# Minibinder edits against a bacterial prolyl-tRNA synthetase associated domain-containing protein

Target sequence: MAGLKSGGGSEDPPYTGFAPINNAPVDPAPHVYAALDALGIRYERYEHPPVFTAGEAAAHWAPLRATAIKNLFLRNKKGNRHYLVILEVSKAADLRQIVKLVEDDRLSFGSPERLMNELGLTPGSVSPFGLINDDDGSVRVLVDADLRGQERLIFHPNINTASVVISWADLEKFFASRRNRISVVDIA

Starting binder: MTDEEAKEAALWLLQQANEANISPEALVRELFDDDGFDDDDDDYFKKAARFLIKMFGIDAEFR

Folding the sequences together gives this model.
């Protein structure tokens, strides 16, 4: 008996029943939906197989006619400041420009450990909605000005098996509900 | 850090760089900067960079 291994499950995502959320595996998307609902924000939501990059997601979602977004999680040289940069997938993020915009020494990408510690997110699921996990408002958000006024922006709801389409106006409403420092900037 | 851990770190950083339109060569240059970072992540970055050099066959001058 000790040498037996359980077989690997190959089923579709397990649905374990109708148990209250406190008895189910942690799924971050319902917490995102609840936060948006509490703010009176309208959003479209979609479920899909996992996607791991913004480029991969953009190709998959082209028929939705929404602006595909990429979310970069950065840290400074000292490791005591973290940034979330939000821009259209087609644009390049110049980290040295961003360093000047935030008046820091040097920026690089945050590790998965830092991402989990600061935003409660895993690789492939980076999202502005991770701010619901940042009670102290410690992560600073930079949003590309090119997103301003757009009606259809697509983000993950903290999990890479779902997507949310939301307007710029409603994204601003979500940001206004957070303690975080949020700046709209020109990312060239 | 084990070879598997360095691979995982390298793949994560490569994914992030791709999202920022940064080439693997440019990423390695950034991670191998002698100025470094002020915490234990500096070792993480340099070990990941060495794995990327092997993976992509990047010019040995980065070693």
């Amino acid at each position: 008996m000790a040498g037996l291994k359980s077989g690997g499950g190959s089923e579709d995502p397990p649905y374990t029943g109708f148990a209250p959320i406190n008895n189910a595996p942690v799924d971050p998307a319902p917490h995102v939906y609840a936060a948006l609902d509490a703010l009176g924000i309208r959003y479209e939501r979609y479920e899909h197989p996992p996607v791991f990059t913004a480029g991969e997601a953009a190709a998959h979602w082209a028929p939705l006619r929404a602006t595909a977004i990429k979310n970069l999680f950065l840290r400074n040289k000292k490791g005591n400041r973290h940034y979330l940069v939000i821009l259209e997938v087609s644009k390049a993020a110049d980290l040295r420009q961003i360093v000047k915009l935030v008046e820091d020494d040097r920026l690089s990408f945050g590790s998965p450990e830092r991402l989990m510690n600061e935003l409660g997110l895993t690789p492939g699921s980076v999202s502005p909605f991770g701010l619901i996990n940042d009670d102290d408002g410690s992560v600073r958000v930079l949003v590309d000005a090119d997103l301003r006024g757009q009606e259809r922006l697509i983000f993950h709801p903290n999990i890479n098996t779902a997507s949310v389409v939301i307007s710029w106006a409603d994204l601003e409403k979500f940001f206004a509900s957070r303690r975080n420092r949020i700046s709209v900037v020109d990312i060239a | 850090m084990t070879d598997e851990e360095a691979k995982e770190a390298a793949l994560w950083l490569l994914q992030q760089a791709n999202e920022a339109n940064i080439s693997p060569e440019a990423l390695v240059r950034e991670l191998f900067d002698d100025d470094g970072f002020d915490d234990d992540d500096d070792d993480y970055f340099k070990k990941a960079a060495r794995f990327l050099i092997k993976m992509f066959g990047i010019d040995a001058e980065f070693r």

All structures and changes in binding described here were computed, and none was measured.

## Round 1: W12F+A17G

W12F+A17G increased predicted affinity and became the current lead. Phe12 kept the tryptophan's contacts with target Pro112 and Pro123, but gave up Leu115 and a hydrogen bond to the Gly110 backbone. Gly17 only grazed target Phe109, where alanine had rested. Elsewhere, binder Asp41 gained hydrogen bonds to target Ser111. The local losses do not explain the improvement, and neither edit was tested alone.

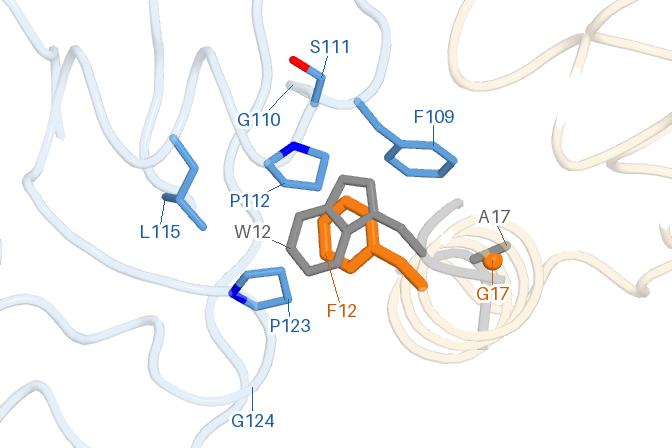
W12F+A17G near target Phe109, Pro112 and Pro123, with old side chains gray, new ones orange and target residues blue. The close-ups each come from a single predicted structure, whose polar contacts are dashed; some don't hold up in repeat predictions, and the text doesn't count them.

## Round 2: D34F

The calculation disfavored D34F, and it was dropped. In the binder's loop, Asp34 had formed a salt bridge with target Arg106. Phenylalanine lay against Arg106 and Lys77 but could not pair with their charges, and binder Phe37 lost hold of target Arg106 and Leu107. In this background, the new packing apparently did not repay those losses.

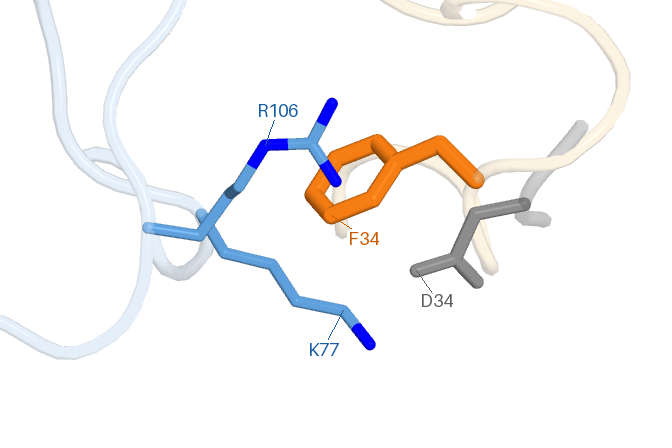
D34F beside target Lys77 and Arg106.

## Round 3: G17I+N21A+D39P+D42E

Predicted affinity fell sharply with G17I+N21A+D39P+D42E, which was discarded. The binder could no longer be placed reliably. Proline removed Asp39's salt bridges to target Arg75 and Arg114 and may have distorted helix 3, but any of the edits could have contributed.

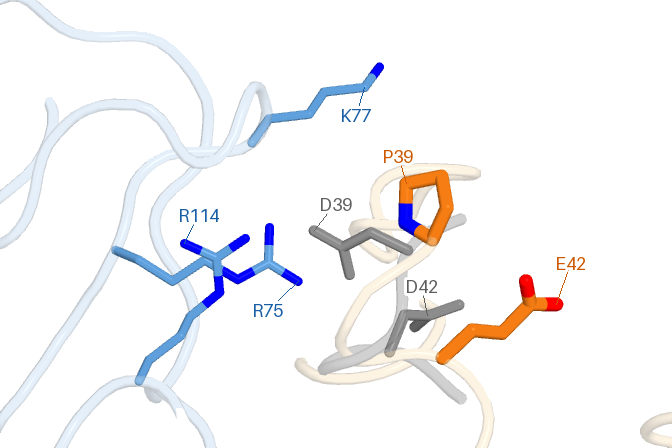
D39P+D42E near target Arg75, Lys77 and Arg114.

## Round 4: D41E

D41E decreased predicted affinity and was not kept. The longer acid in helix 3 retained the salt bridge to target Arg114 and added one to Arg75. However, it lost the hydrogen bond to the Ser111 backbone, and binder Phe45 left target Phe109. Aspartate may have fitted this particular pose more closely.

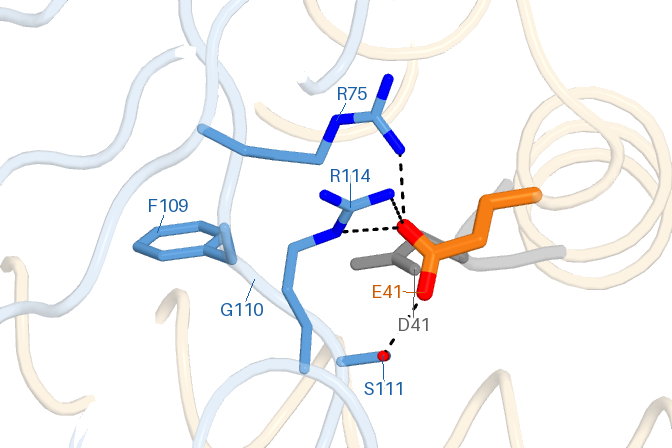
D41E among target Arg75, Ser111 and Arg114.

## Round 5: A9H+Q15E

A9H+Q15E was strongly disfavored by the calculation, so the current lead stood. Binder position 9 made no lasting contact before or after, and Glu15 lost glutamine's faint touch on target Phe52 and Thr53. Binder Glu19 also slipped off target Lys70. These modest changes hardly explain so large a drop.

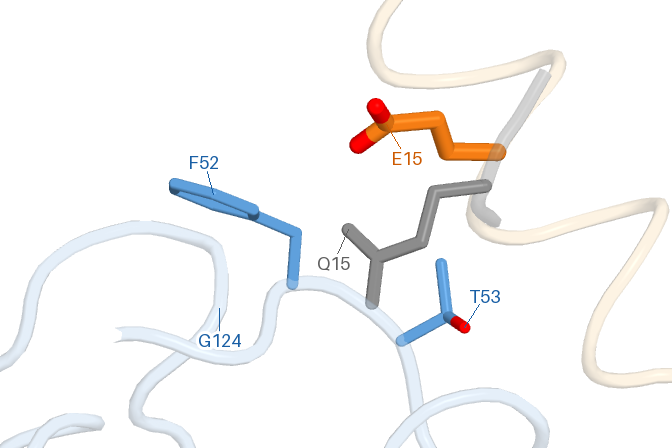
Q15E near target Phe52 and Thr53.

## Round 6: A9H+E19A

Predicted affinity decreased with A9H+E19A, and the pair was set aside. His9 now reached target Pro112, while Ala19 replaced glutamate's packing against target Lys70 with a hydrogen bond from its backbone. Farther off, binder Phe37 lost target Arg106 and Leu107. The cost could not be assigned to either edit.

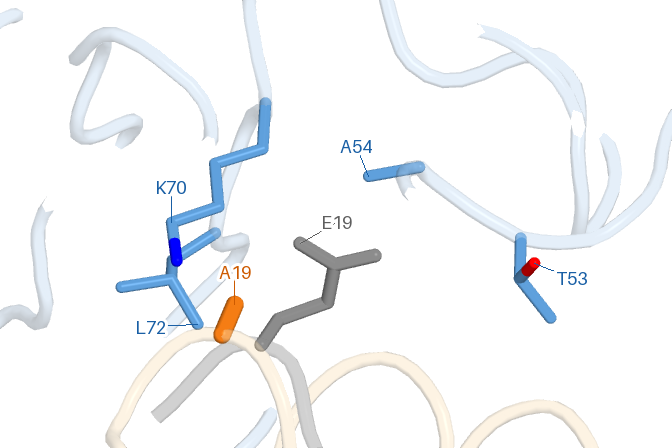
E19A near target Lys70 and Leu72.

## Round 7: Q15E

Q15E alone left predicted affinity essentially unchanged and was not adopted. Like glutamine, glutamate only brushed target Phe52 and Thr53. This suggests that round 5's loss came from A9H or from the pairing.

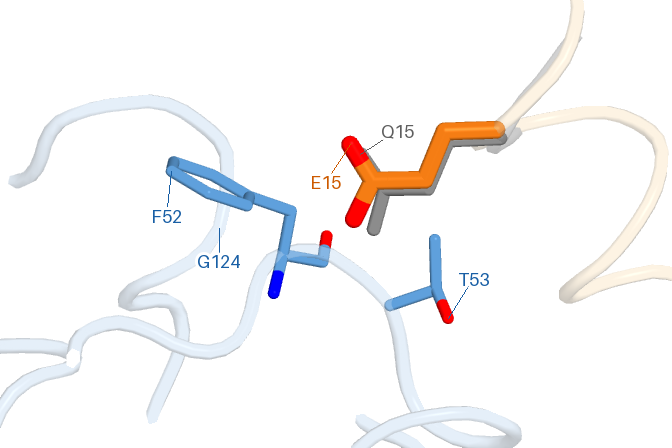
Q15E beside target Phe52 and Thr53.

## Round 8: E8A+F37K

E8A+F37K caused a large decrease in predicted affinity and was rejected. Binder position 8 stayed clear of the target. Phe37 had nestled among target Arg75, Lys77, Arg106, Leu107 and Ser108, whereas lysine held none of them. Losing the ring and bringing a positive charge to a basic patch is the likely explanation.

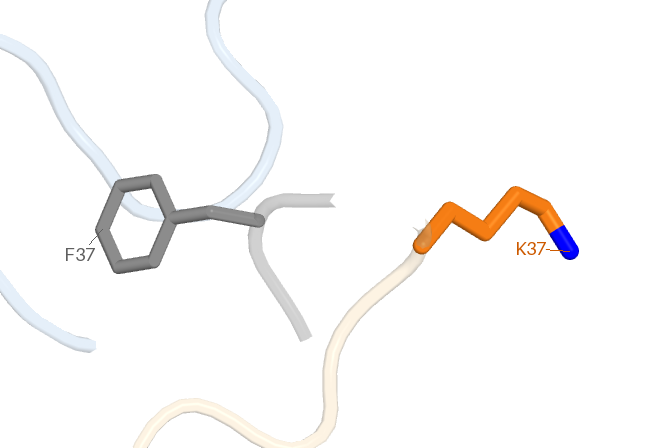
F37K, with the old binder overlaid on the new pose and no target residue near enough to draw.

## Round 9: F12Y+Q15M+N21L+Y44R

The calculation strongly disfavored F12Y+Q15M+N21L+Y44R, and none of it was carried forward. No dependable binding mode emerged. Binder Phe12 and Tyr44 had both leaned on target Pro112, so altering them together may have unsettled that patch, though the other edits cannot be excluded.

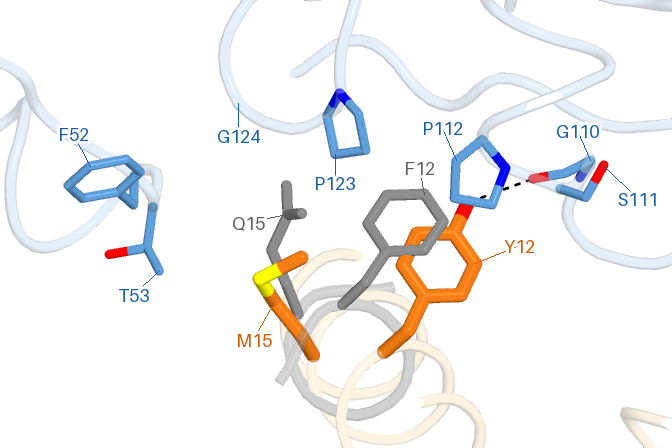
F12Y+Q15M near target Phe52, Thr53, Pro112 and Pro123.

## Round 10: Q15E+E19A+D34F+D41E

Predicted affinity increased with Q15E+E19A+D34F+D41E, which became the current lead. In helix 1, Glu15 settled against target Thr53, while Ala19 touched target Lys70 and Leu72 and made a backbone hydrogen bond with Ala93. Binder Gln16 gained hydrogen bonds to the backbone of target Asn71 and Phe73. The small alanine may have let the helix approach this strand.

Phe34 spread across target Arg75, Lys77, Arg106 and Ser108, taking over much of binder Phe37's site, and Glu41 paired with target Arg75 and Arg114. None of these edits had helped in earlier rounds, so the gain appears to depend on combining them.

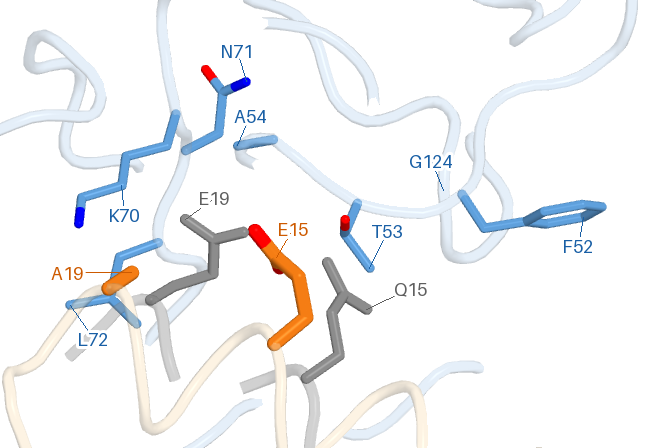
E19A+Q15E near target Thr53, Lys70, Asn71 and Leu72.

## Round 11: E30S+E41L

E30S+E41L lowered predicted affinity sharply and was dropped. The binder's position became uncertain. Glu30 in helix 2 had paired with target Arg106 and hydrogen-bonded to Ser108, and Glu41 had paired with Arg75 and Arg114. Neutral replacements probably left this basic surface without important partners.

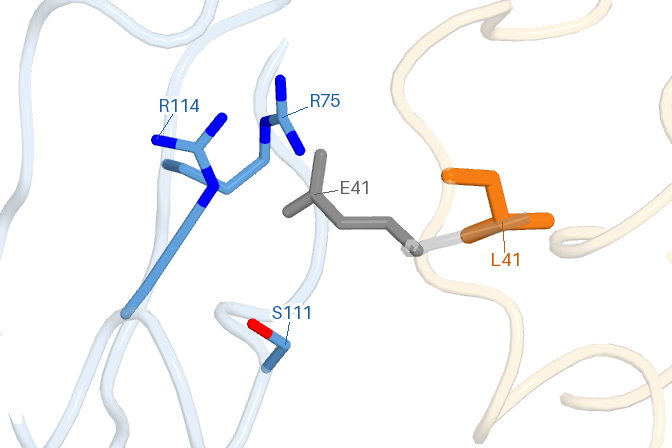
E41L overlaid on the earlier design's pose, near target Arg75, Ser111 and Arg114.

## Round 12: N18F+Y44H

N18F+Y44H was heavily disfavored by the calculation and was not retained. Phe18, like asparagine, only skimmed target Lys70, so its bulk added little. His44 lost the tyrosine's contact with target Pro112, a plausible but unisolated cause.

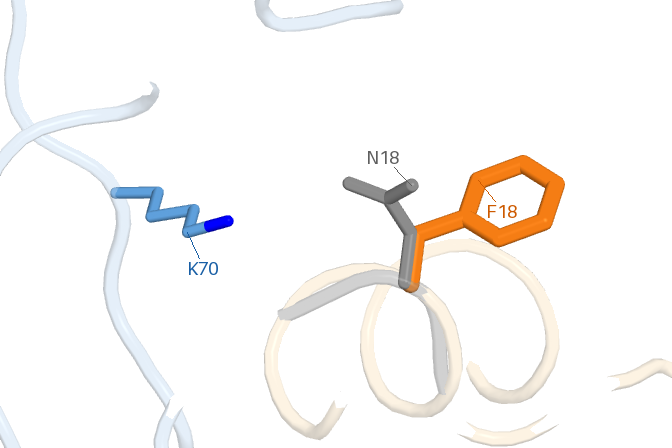
N18F beside target Lys70.

## Round 13: A20L+L31D

A large drop in predicted affinity followed A20L+L31D, leaving the current lead in place. Leu20 extended alanine's contact with target Leu95 to Leu72, Ala93 and Phe109, but binder Gln16 lost its bond to target Asn71. Asp31 gave up leucine's light touch on target Phe109. A charge beside this hydrophobic patch may have been costly, or Leu20 may have shifted helix 1.

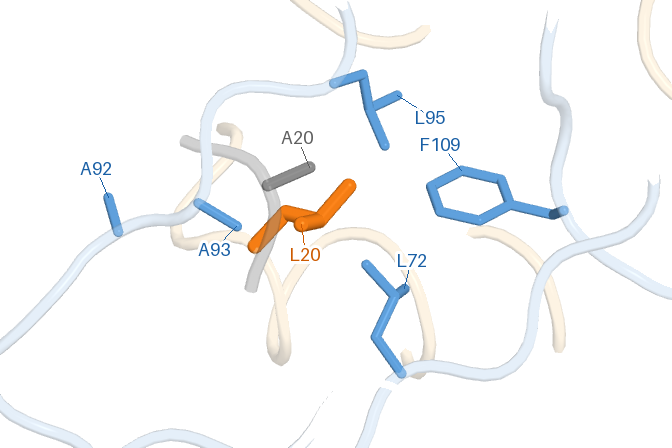
A20L among target Leu72, Ala93, Leu95 and Phe109.

## Round 14: A20M+F37Y

A20M+F37Y made no appreciable difference to predicted affinity and was not taken up. Met20 reached target Leu72 and Phe109 as well as Leu95. Tyr37 stayed against target Arg75 and added hydrogen bonds to Ser108 and the Phe109 backbone. A larger residue 20 was thus tolerated here, but the extra contacts brought no net gain.

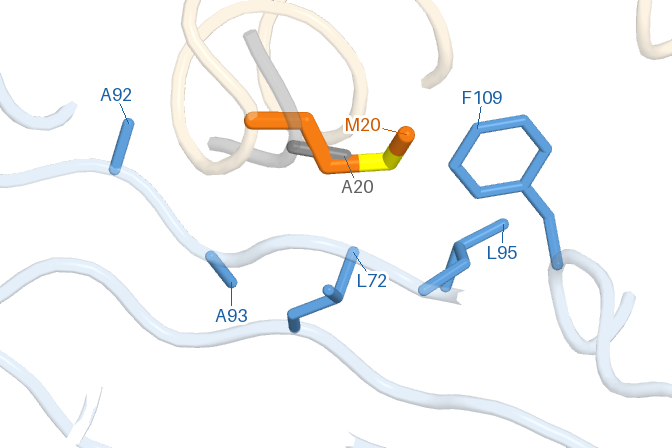
A20M among target Leu72, Leu95 and Phe109.

## Round 15: F12R+L13D+D35M+F37I

Predicted affinity decreased steeply with F12R+L13D+D35M+F37I, and the set was discarded. The modelled placement was unreliable. The edits put charges on helix 1's hydrophobic face, removed Asp35's salt bridge to target Lys77 and took away the ring beside target Arg75. Their separate effects remained unknown.

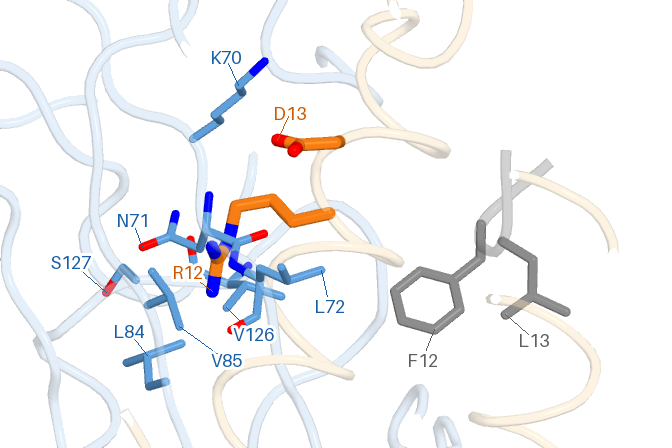
F12R+L13D overlaid on the earlier design's pose, near target Lys70, Asn71, Leu72 and Val126.

## Round 16: I22M

I22M produced a large increase in predicted affinity and became the current lead. In the loop after helix 1, isoleucine had rested on target Phe109, and methionine spanned both Phe109 and Leu95. Binder Ala20 also gained target Leu72, while binder Leu31 and Phe45 closed on Phe109. The longer, flexible side chain seems to have helped the whole hydrophobic cluster fit together.

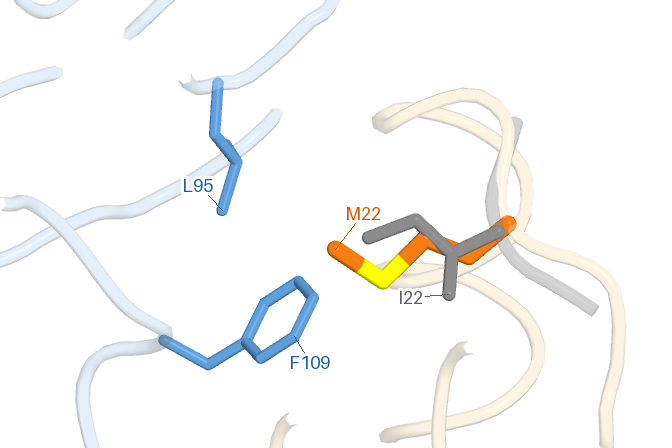
I22M against target Leu95 and Phe109.

## Round 17: A19K

The calculation disfavored A19K, so alanine stayed. Lysine kept the existing contacts and added a hydrogen bond to the backbone of target Asn71. Meanwhile, binder Gln16 lost its bonds to target Asn71 and Phe73, and binder Asn18 its bond to target Lys70. The long side chain probably displaced its neighbors, and its charge may have sat poorly beside Lys70.

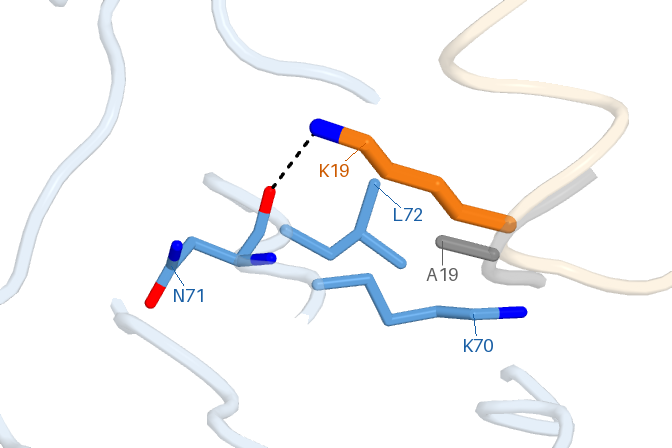
A19K beside target Lys70, Asn71 and Leu72.

## Round 18: E41Q+F45L

E41Q+F45L greatly decreased predicted affinity and was rejected. Neutral Gln41 lost the salt bridges to target Arg75 and Arg114, while Leu45 no longer reached target Phe109 and only grazed Ser111. Helix 3 lost charge pairing and aromatic packing together, and either could have driven the decline.

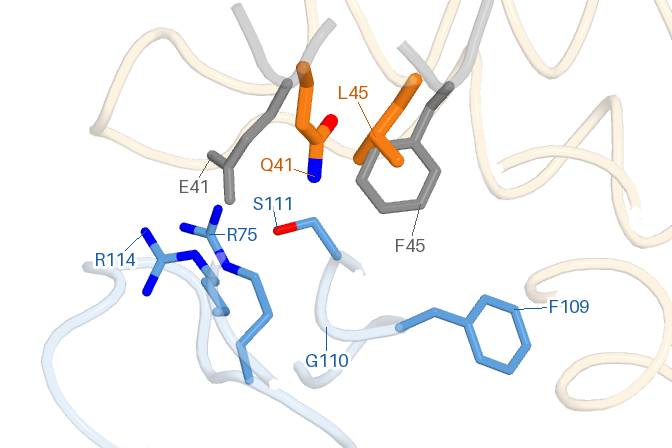
E41Q+F45L near target Arg75, Phe109, Ser111 and Arg114.

## The final design

The best design came from round 16 and carried W12F+Q15E+A17G+E19A+I22M+D34F+D41E. Its predicted affinity was far higher than the starting binder's, and its interface was modelled with confidence.

Final binder: MTDEEAKEAALFLLEQGNAANMSPEALVRELFDFDGFDDDEDDYFKKAARFLIKMFGIDAEFR

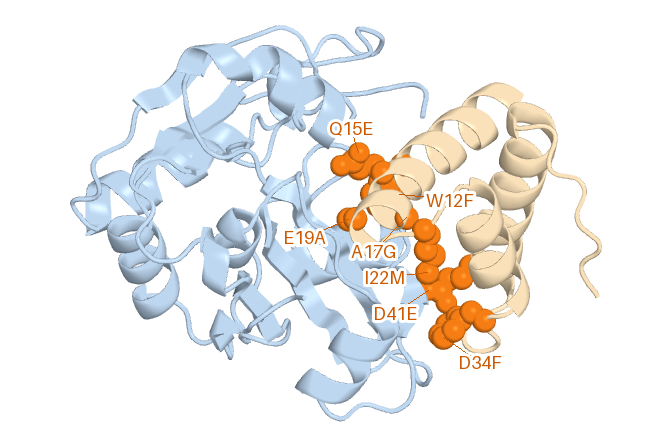
The final complex, with the target pale blue, the binder pale orange and side chains that differ from the start as orange spheres.

## What this target wants from a binder

The predictions favored a hydrophobic cluster around target Phe109, Leu95 and Leu72, built from binder Ala20, Met22, Leu27, Leu31 and Phe45. Methionine at 22 was the clearest single gain. Binder Phe12 and Tyr44 covered target Pro112 with aromatic rings. Alanine at binder position 19 was preferred to lysine, apparently leaving room for Gln16 to bond to the backbone of target Asn71 and Phe73.

On the basic surface, the calculation favored binder acids: Glu30 for target Arg106, Asp35 for Lys77, and residue 41 for Arg75 and Arg114. An aromatic ring from binder position 37 or 34 also lay across this patch, although Phe34 and Glu41 were favored only within a combination.

The predictions argued against neutralizing binder residue 41, placing lysine at 37, adding charges to the hydrophobic face, and replacing the aromatics at 44 or 45, though all of these were tested alongside other edits. Extra contacts at an edited site did not ensure higher predicted affinity, especially when neighboring residues lost theirs.